Shaping a nanobody against the ribonuclease P protein component

The starting design is a nanobody of 113 residues that rests its three binding loops, CDR1 to CDR3, and part of its framework against strands, helices and loops of its target, the ribonuclease P protein component from a Gammaproteobacteria bacterium. All structures and outcomes here are computed predictions, untested by experiment.

The target sequence: MKIPALVGKKDFDNVFKNSDTSFSSGPFVVILKKNEISSARTGIIIQKKFVKLAVNRNYIKRKFREIIMRSKLNSYDAILMVKNKIEEFDKLKIKKNFIDLESKIEKI

The starting binder: EVQLVESGGGVVQPGGSLRLSCVASRISDISPFMAWYRQTPGNQRDWLATIMFDGSTYYADSVKGRFTVSRDNAKNTVYLQMNSLRPEDTALYYCRDFANNYWGQGTLVTVSS

In silico complex, binder last:
């Protein structure tokens, strides 16, 4: 099952313009905006200088989509951003951050 | 306890320039993800620009080429340089910290002859 992605500048700009809430866990920031469709959509901003290896960027993308898929955010556009360099890509720390993010999402 | 404080607003003629500043109080560093918005009475806030800690920037089409967002990490400050100002740029200007969802109080910009 595949969650639709935010596509194009206008979709990202709309989330920045109209976001309802945002929060962070470790190096990750999540920005949410309620949309007018019956589907969650995800956008991801990960700078190569913050997460150097593509395999690690893809891991983050997959984890984010997984928590959004499990969530009640059926009508939200959600952007994940990485706010600082991840010096040591420790999957256990990353999983803890995503558990924390999922908990914050459940409170929405 | 964290406050974002905007400054630099004022009255300027069409075609003029202003530079807005945003400083975070009671923390050592301004957030890596900051944005500028503006709002006129009775309307939703308009997003203008976003800046990341590394200086990467994103702009709304309405201000691209006229406004420049920047940061000075040594001064813990984010700036909005506004050039070629128009009467429709008259608004209350806010900065926002995406990491904590904090907003400033706003600084008023009036563009009139």
């Amino acid at each position: 099952m595949k969650i639709p992605a935010l596509v194009g500048k206008k979709d990202f700009d709309n989330v920045f313009k109209n976001s309802d809430t945002s929060f962070s866990s470790g190096p990750f920031v999540v920005i949410l905006k309620k949309n007018e469709i019956s589907s969650a959509r995800t956008g991801i901003i990960i700078q190569k200088k913050f997460v150097k290896l593509a395999v690690n960027r893809n891991y983050i993308k997959r984890k984010f989509r997984e928590i959004i898929m499990r969530s009640k955010l059926n009508s939200y556009d959600a952007i994940l951003m990485v706010k600082n360099k991840i010096e040591e890509f420790d999957k256990l720390k990353i999983k803890k951050n995503f558990i924390d993010l999922e908990s914050k999402i459940e409170k929405i | 306890e964290v406050q974002l404080v905007e400054s630099g607003g004022g009255v300027v003629q069409p075609g003029g320039s202003l530079r807005l500043s945003c400083v975070a109080s009671r923390i050592s560093d301004i957030s890596p993800f900051m944005a500028w918005y503006r709002q006129t009475p009775g309307n939703q806030r308009d997003w203008l620009a976003t800046i990341m800690f590394d200086g990467s920037t994103y702009y709304a089409d309405s201000v691209k080429g006229r406004f420049t967002v920047s940061r000075d990490n040594a001064k813990n400050t984010v700036y909005l340089q506004m050039n070629s100002l128009r009467p429709e740029d008259t608004a209350l200007y806010y900065c926002r910290d995406f990491a904590n969802n904090y907003w400033g109080q706003g600084t008023l910009v009036t563009v009139s002859s």

Numbering runs sequentially along each chain, with no antibody scheme. The binder's Phe33 lies against target Val29, Met81, Val82 and Lys83, while its Trp47 and Phe98 both meet target Phe16. The CDR3 backbone hydrogen-bonds to target Ser22 and Ser24, and binder Asp46, Asp54 and Asp61 pair with target Lys17, Lys49 and Lys9, respectively.

What would you expect from Pro32→Asp/Phe53→Pro, in CDR1 and CDR2? Predicted binding improves greatly, and this becomes the working design. Pro53 settles against target Lys83, where Phe53 had no lasting partner, while Asp32 gives up the contact Pro32 made with that lysine. Binder Phe33 and Thr50 now reach target Phe16, and Tyr58 reaches target Phe12, although the salt bridge to target Lys17 goes. Better seating on this aromatic patch may explain the gain, but neither substitution can be credited alone.

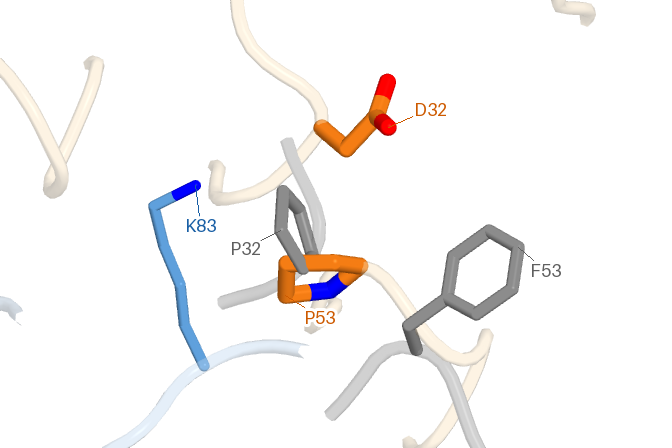
Pro32→Asp/Phe53→Pro beside target Lys83, with old side chains gray, new ones orange and target residues blue. Here and below, any dashes link polar atoms that lie close in one sampled model; the text goes by what most predictions agree on, which may be fewer bonds.

After Met52→Phe/Pro53→Phe/Tyr58→Arg, all in CDR2, how does the binder compare with the working design? It is predicted to bind far worse. Phe53 spreads over target Val29, Phe50 and Met81 to Lys83, and Arg58 pairs with target Asp13. But positions 52 and 58 both leave target Phe12, and the salt bridge to target Lys49 breaks, suggesting that the added bulk unseats the loop.

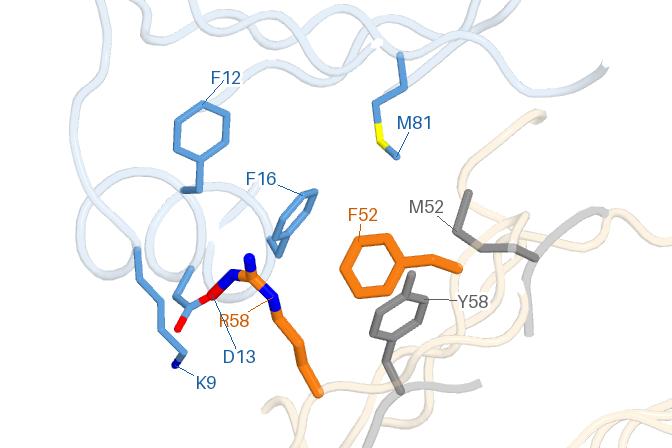
Met52→Phe/Tyr58→Arg near target Phe12, Asp13, Phe16 and Met81.

Does Tyr58→Asp/Arg96→Gly/Ala99→Gly, spanning CDR2 and CDR3, match, exceed or fall short of the working design? Its predicted binding falls far short, and no reliable pose emerges. Losing the Tyr58 ring from target Phe12 and Phe16 may contribute, as may losing Arg96's hydrogen bonds to target Ser19 and Ser22.

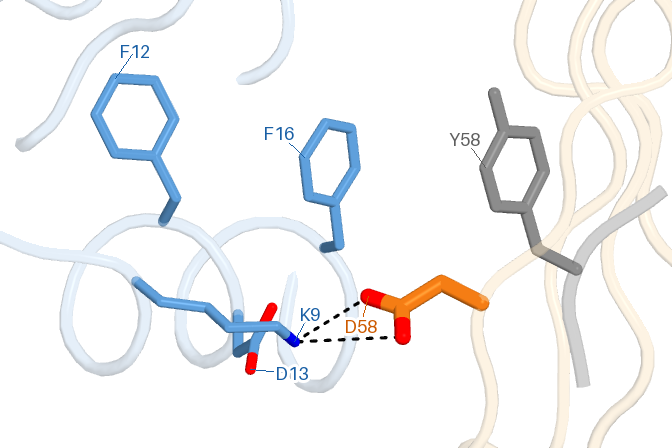
Tyr58→Asp near target Lys9, Phe12, Asp13 and Phe16.

If you tried Phe98→Trp/Ala99→Pro in CDR3, what would you anticipate? The prediction is a steep decline, with the binder's placement uncertain. Ala99 bonds backbone to backbone with target Ser24. Proline lacks an amide hydrogen and restricts the chain, so it may spoil that pairing, while tryptophan may crowd the neighboring site.

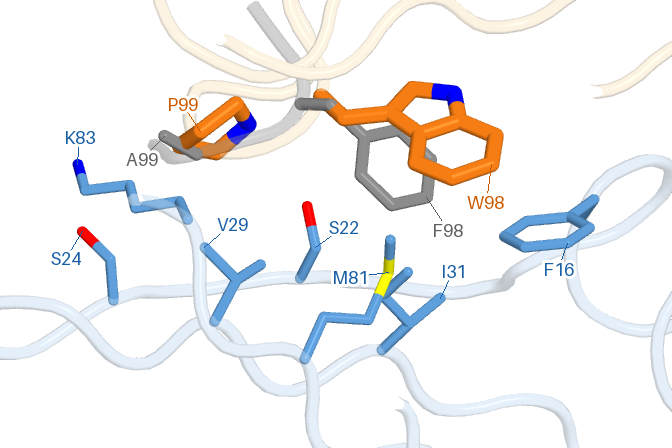
Phe98→Trp/Ala99→Pro near target Phe16, Ser22, Ser24 and Ile31.

How does the binder fare with Pro53→Met/Phe98→Trp? Modelled binding is much weaker. Trp98 keeps target Phe16 and Ile31 and adds Met81, but loses phenylalanine's packing against target Ser19 and Ser22. Met53 only grazes target Lys83. Other binder contacts with target Phe12 and Phe16 vanish, so a poorer fit there may outweigh a new salt bridge from Asp32 to target Lys83.

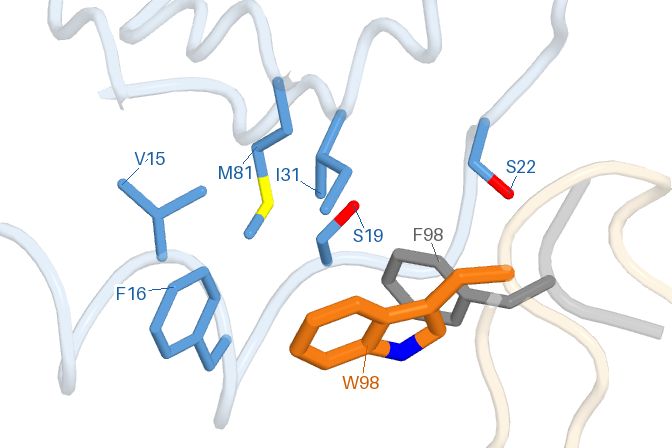
Phe98→Trp among target Phe16, Ser19, Ser22, Ile31 and Met81.

Would Phe33→Asn/Tyr58→Leu/Asn101→Ala, one substitution in each loop, equal, beat or trail the working design? It trails by a wide margin in predicted binding and finds no dependable pose. Polar asparagine is probably a poor partner for target Val29 and Met81, which Phe33 covered. Alanine also cannot supply a side-chain hydrogen bond to target Thr21, Asn101's partner.

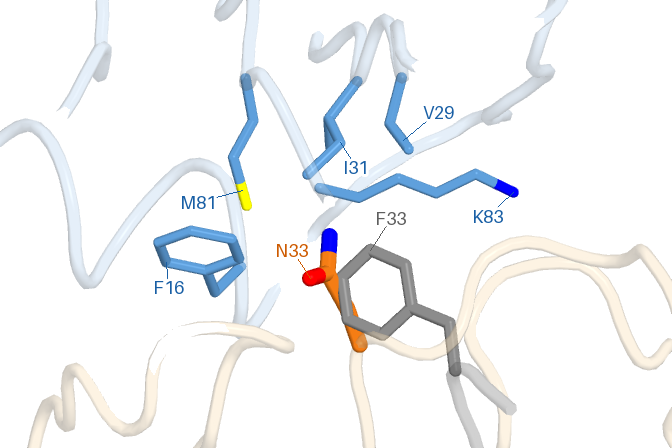
Phe33→Asn facing target Phe16, Val29, Met81 and Lys83.

What should Tyr58→Phe/Arg96→Thr do to binding? A large drop is predicted, with no trustworthy pose to explain it. Position 58 loses only a hydroxyl, whereas threonine is much shorter than arginine and may not reach target Ser19 and Ser22. That makes position 96 a suspect, though the pair does not isolate it.

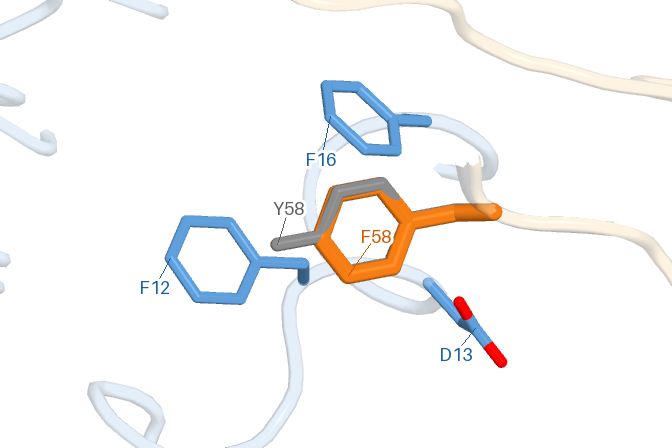
Tyr58→Phe, laid onto the earlier design's pose, near target Phe12, Asp13 and Phe16.

Following Phe98→Ser/Asn101→Ser, where does the binder stand? It is expected to bind far less well, and its position is unresolved. Phe98 fills the space among target Phe16, Ser19, Ser22 and Ile31, which a small polar serine would probably leave open. The shorter Ser101 may also miss target Thr21.

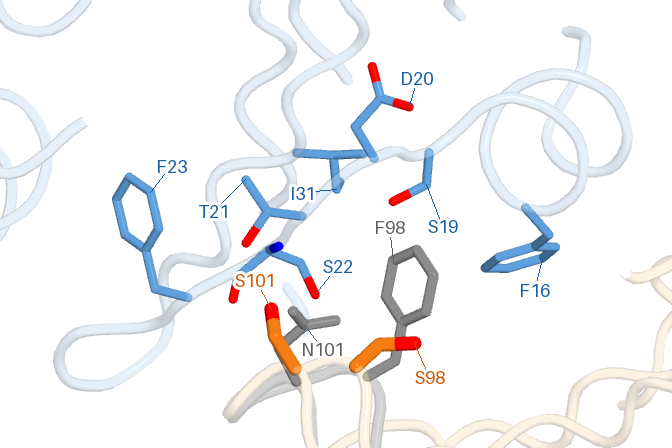
Phe98→Ser/Asn101→Ser, overlaid on the earlier pose, near target Phe16, Thr21, Ser22 and Ile31.

Does Arg96→Tyr/Phe98→Ile preserve, raise or lower binding? It lowers predicted binding sharply, leaving no convincing arrangement on the target. A rigid tyrosine may be unable to copy arginine's bonds to the target serines, and branched isoleucine, though hydrophobic, offers target Phe16 no flat ring.

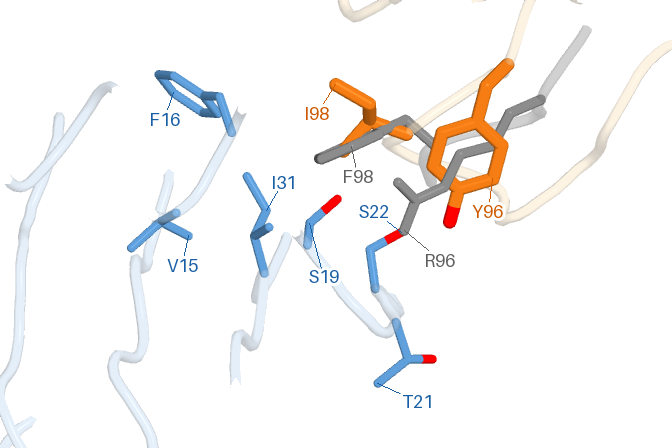
Arg96→Tyr/Phe98→Ile beside target Phe16, Ser19, Ser22 and Ile31.

What outcome would you guess for Asp54→Leu/Phe98→Tyr/Asn100→His, across CDR2 and CDR3? Computed binding declines greatly. Leu54 touches target Gln47, Lys49 and Phe50 but forfeits the salt bridge to that lysine. Tyr98, like tryptophan, keeps target Phe16 and Ile31 yet stops packing against Ser19 and Ser22. Position 100 stays marginal, so the lost charge pair and altered ring fit seem likelier causes.

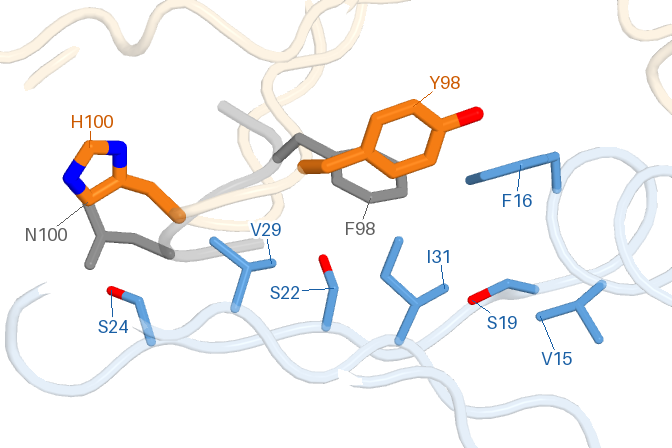
Phe98→Tyr/Asn100→His near target Phe16, Ser22, Ser24 and Ile31.

How does Met52→Tyr/Pro53→Phe/Tyr58→Ser measure up to the working design? It binds far worse in the prediction. Phe53 adds target Met81, but Tyr52 loses target Phe12, and Ser58 merely brushes target Asp13. Binder Trp47 also leaves target Asp13 and Phe16, which suggests a loosened hold on that helix.

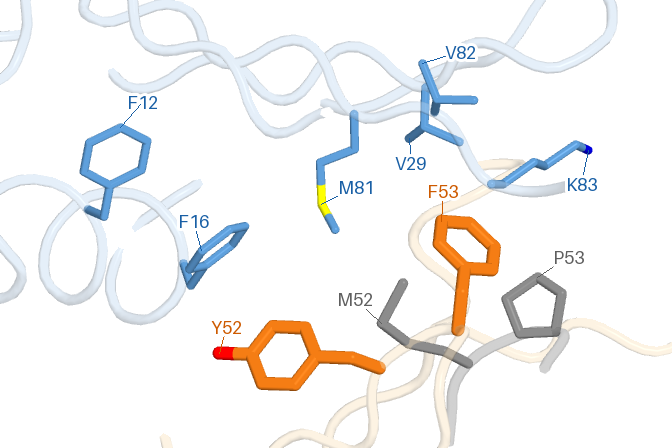
Met52→Tyr/Pro53→Phe near target Phe12, Phe16, Met81 and Lys83.

Is Phe33→Leu/Arg96→Ser level with, ahead of or behind the working design? It is far behind in predicted binding, without a settled pose. Leucine keeps position 33 hydrophobic, while serine lacks arginine's reach toward target Ser19 and Ser22. The latter loss fits the earlier Arg96 designs, though either substitution could contribute.

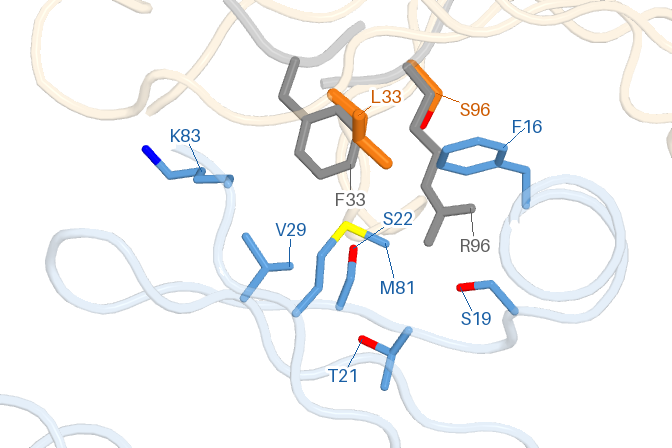
Phe33→Leu/Arg96→Ser, placed on the earlier pose, near target Phe16, Ser19, Ser22 and Met81.

Suppose you make Tyr58→Phe/Phe98→Leu/Asn101→Arg: what follows? Predicted binding drops steeply, and the binder cannot be placed with confidence. Leucine removes the ring that lay against target Phe16 and Ile31, and a long, charged arginine may fit badly where Asn101 met target Thr21.

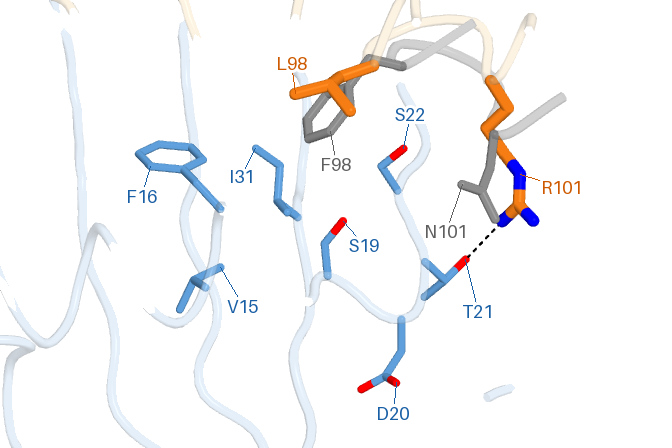
Phe98→Leu/Asn101→Arg near target Phe16, Asp20, Thr21 and Ile31.

With Thr50→Leu/Tyr58→Asn/Ala99→Asn, in CDR2 and CDR3, how does binding compare? It is predicted to be weaker. Leu50 still meets target Phe16, and Asn99 keeps the backbone bonds to target Ser24 while reaching Lys83. Asn58 trades aromatic packing for a hydrogen bond to target Asp13. That trade, along with the lost salt bridge between Asp54 and target Lys49, may account for the decline.

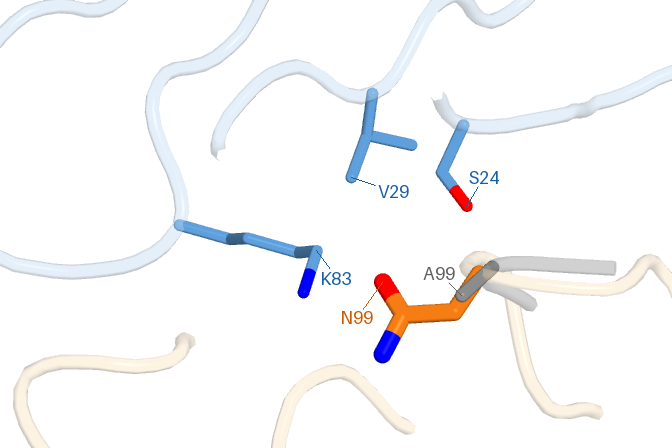
Ala99→Asn beside target Ser24, Val29 and Lys83.

Does Phe33→Val/Met52→Leu/Ala99→Gly match, exceed or fall short of the working design? It exceeds it in predicted binding and becomes the new working design. Val33 keeps target Met81 and Lys83 but releases Phe16 and Val29. Leu52 moves from target Phe12 and Phe16 to Phe50 and Met81, and Gly99 preserves the backbone bonds to target Ser24.

Elsewhere, binder Asp32 pairs with target Lys83, and framework Tyr37 and Arg45 engage target Lys17, while binder Thr50 and Tyr58 leave the aromatic patch. Smaller side chains may let the whole binder reseat, a gain that belongs to the substitutions as a group.

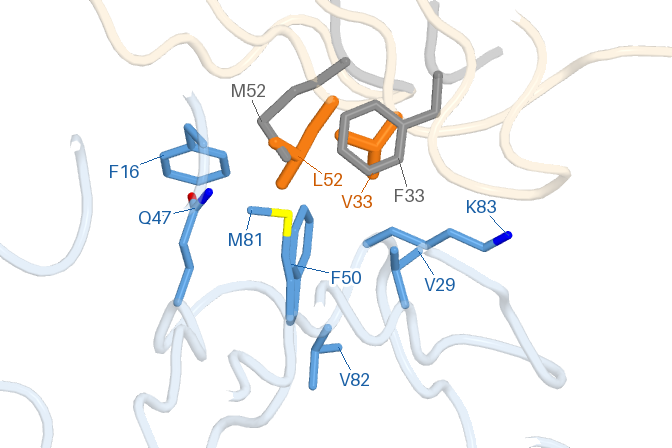
Phe33→Val/Met52→Leu near target Phe16, Val29, Phe50, Met81 and Lys83.

What would you expect on adding Ser56→Gly/Gly99→Lys, in CDR2 and CDR3? A large decline is predicted. Gly56 loses serine's hydrogen bonds to target Gln47 and Lys49. Lys99 only skims target Ser22 to Ser24, and its backbone bonds are gone, perhaps because so long a side chain keeps the loop from lying against the strand.

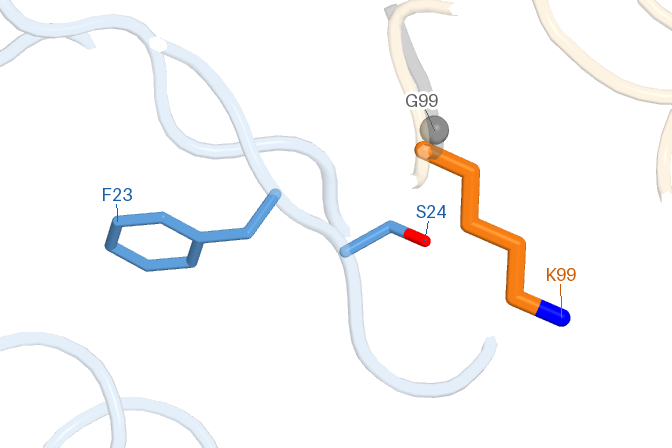
Gly99→Lys beside target Phe23 and Ser24.

After Asp54→Asn/Arg96→His/Asn101→Ile, how does the binder compare? Modelled binding is far poorer, with no clear pose. Each substitution plausibly removes a polar link: Asp54's salt bridge to target Lys49, Arg96's bonds to target Ser19, and Asn101's bonds to target Asp20 and Ser22.

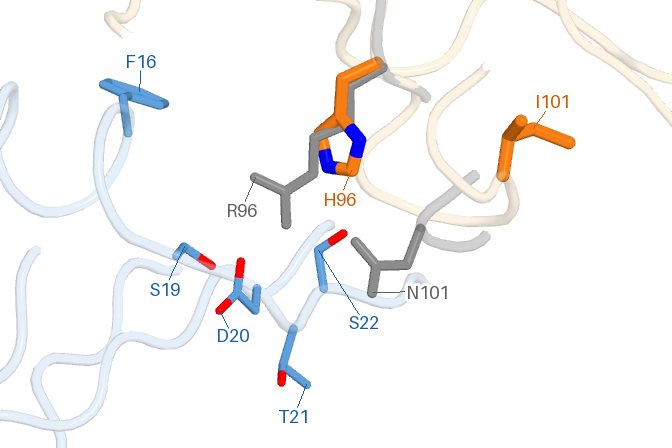
Arg96→His/Asn101→Ile, superimposed on the earlier pose, near target Ser19, Asp20, Thr21 and Ser22.

Would Asp32→Ala/Asp54→Gly/Tyr58→Phe equal, beat or trail the working design? It trails in predicted binding. The salt bridges to target Lys83 and Lys49 both disappear. Phe58 swaps tyrosine's hydrogen bond to target Gln47 for contact with Phe16, and the Gly54 backbone picks up that glutamine, but these gains apparently do not repay the losses.

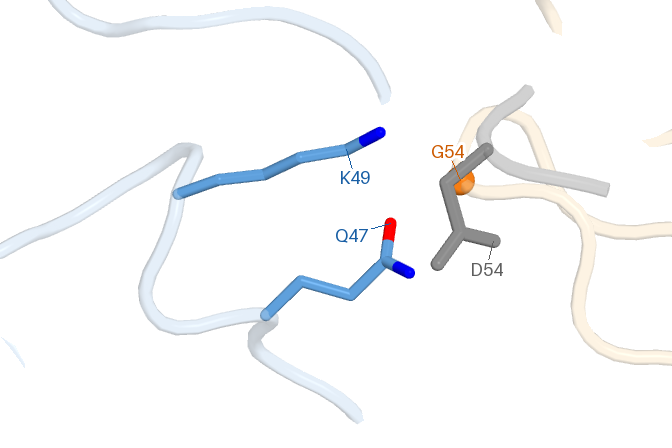
Asp54→Gly near target Gln47 and Lys49, with the old binder laid onto the new pose.

The best design overall carries Pro32→Asp/Phe33→Val/Met52→Leu/Phe53→Pro/Ala99→Gly. It is predicted to bind far better than the start, with a confidently modelled interface.

Its sequence: EVQLVESGGGVVQPGGSLRLSCVASRISDISDVMAWYRQTPGNQRDWLATILPDGSTYYADSVKGRFTVSRDNAKNTVYLQMNSLRPEDTALYYCRDFGNNYWGQGTLVTVSS

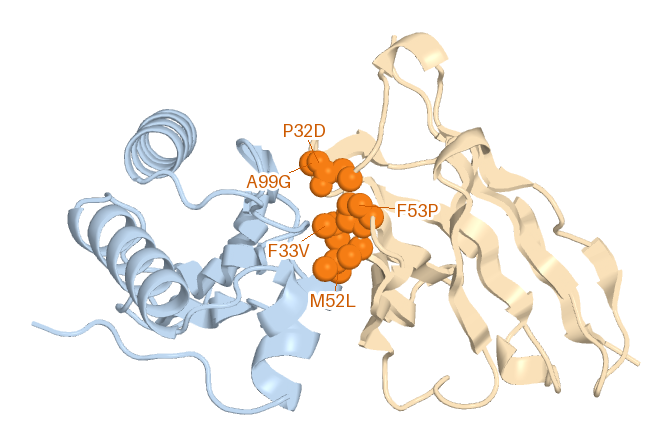
The final complex, with the target pale blue, the binder pale orange and side chains that differ from the start as orange spheres.

Against this target, the predictions favor a CDR3 that lies along the strand from Thr21 to Ser24. Binder Phe98 sets its ring against target Phe16 and Ile31, a small residue at 99 pairs with the backbone of target Ser24, and Arg96 and Asn101 hydrogen-bond to target Ser19, Asp20 and Ser22. Over target Phe50, Met81 and Lys83, they favor the binder's modestly sized hydrophobic set of Val33, Leu52 and Pro53. Around this core, binder Asp32, Asp54 and Asp61 answer target lysines, Ser56 and Tyr58 bond to target Gln47, and framework Tyr37, Arg45 and Trp47 hold the helix around target Lys17.

The predictions argue against replacing binder Arg96, Phe98, Asn101 or Tyr58, removing the charge at 54, putting aromatic rings at 52 and 53, or placing proline or lysine at 99. Because every design combines substitutions, these are patterns, with no residue's effect established alone. Extra contact at a substituted position often comes with losses elsewhere, so the favored side chains are those that suit the fit of the whole binder.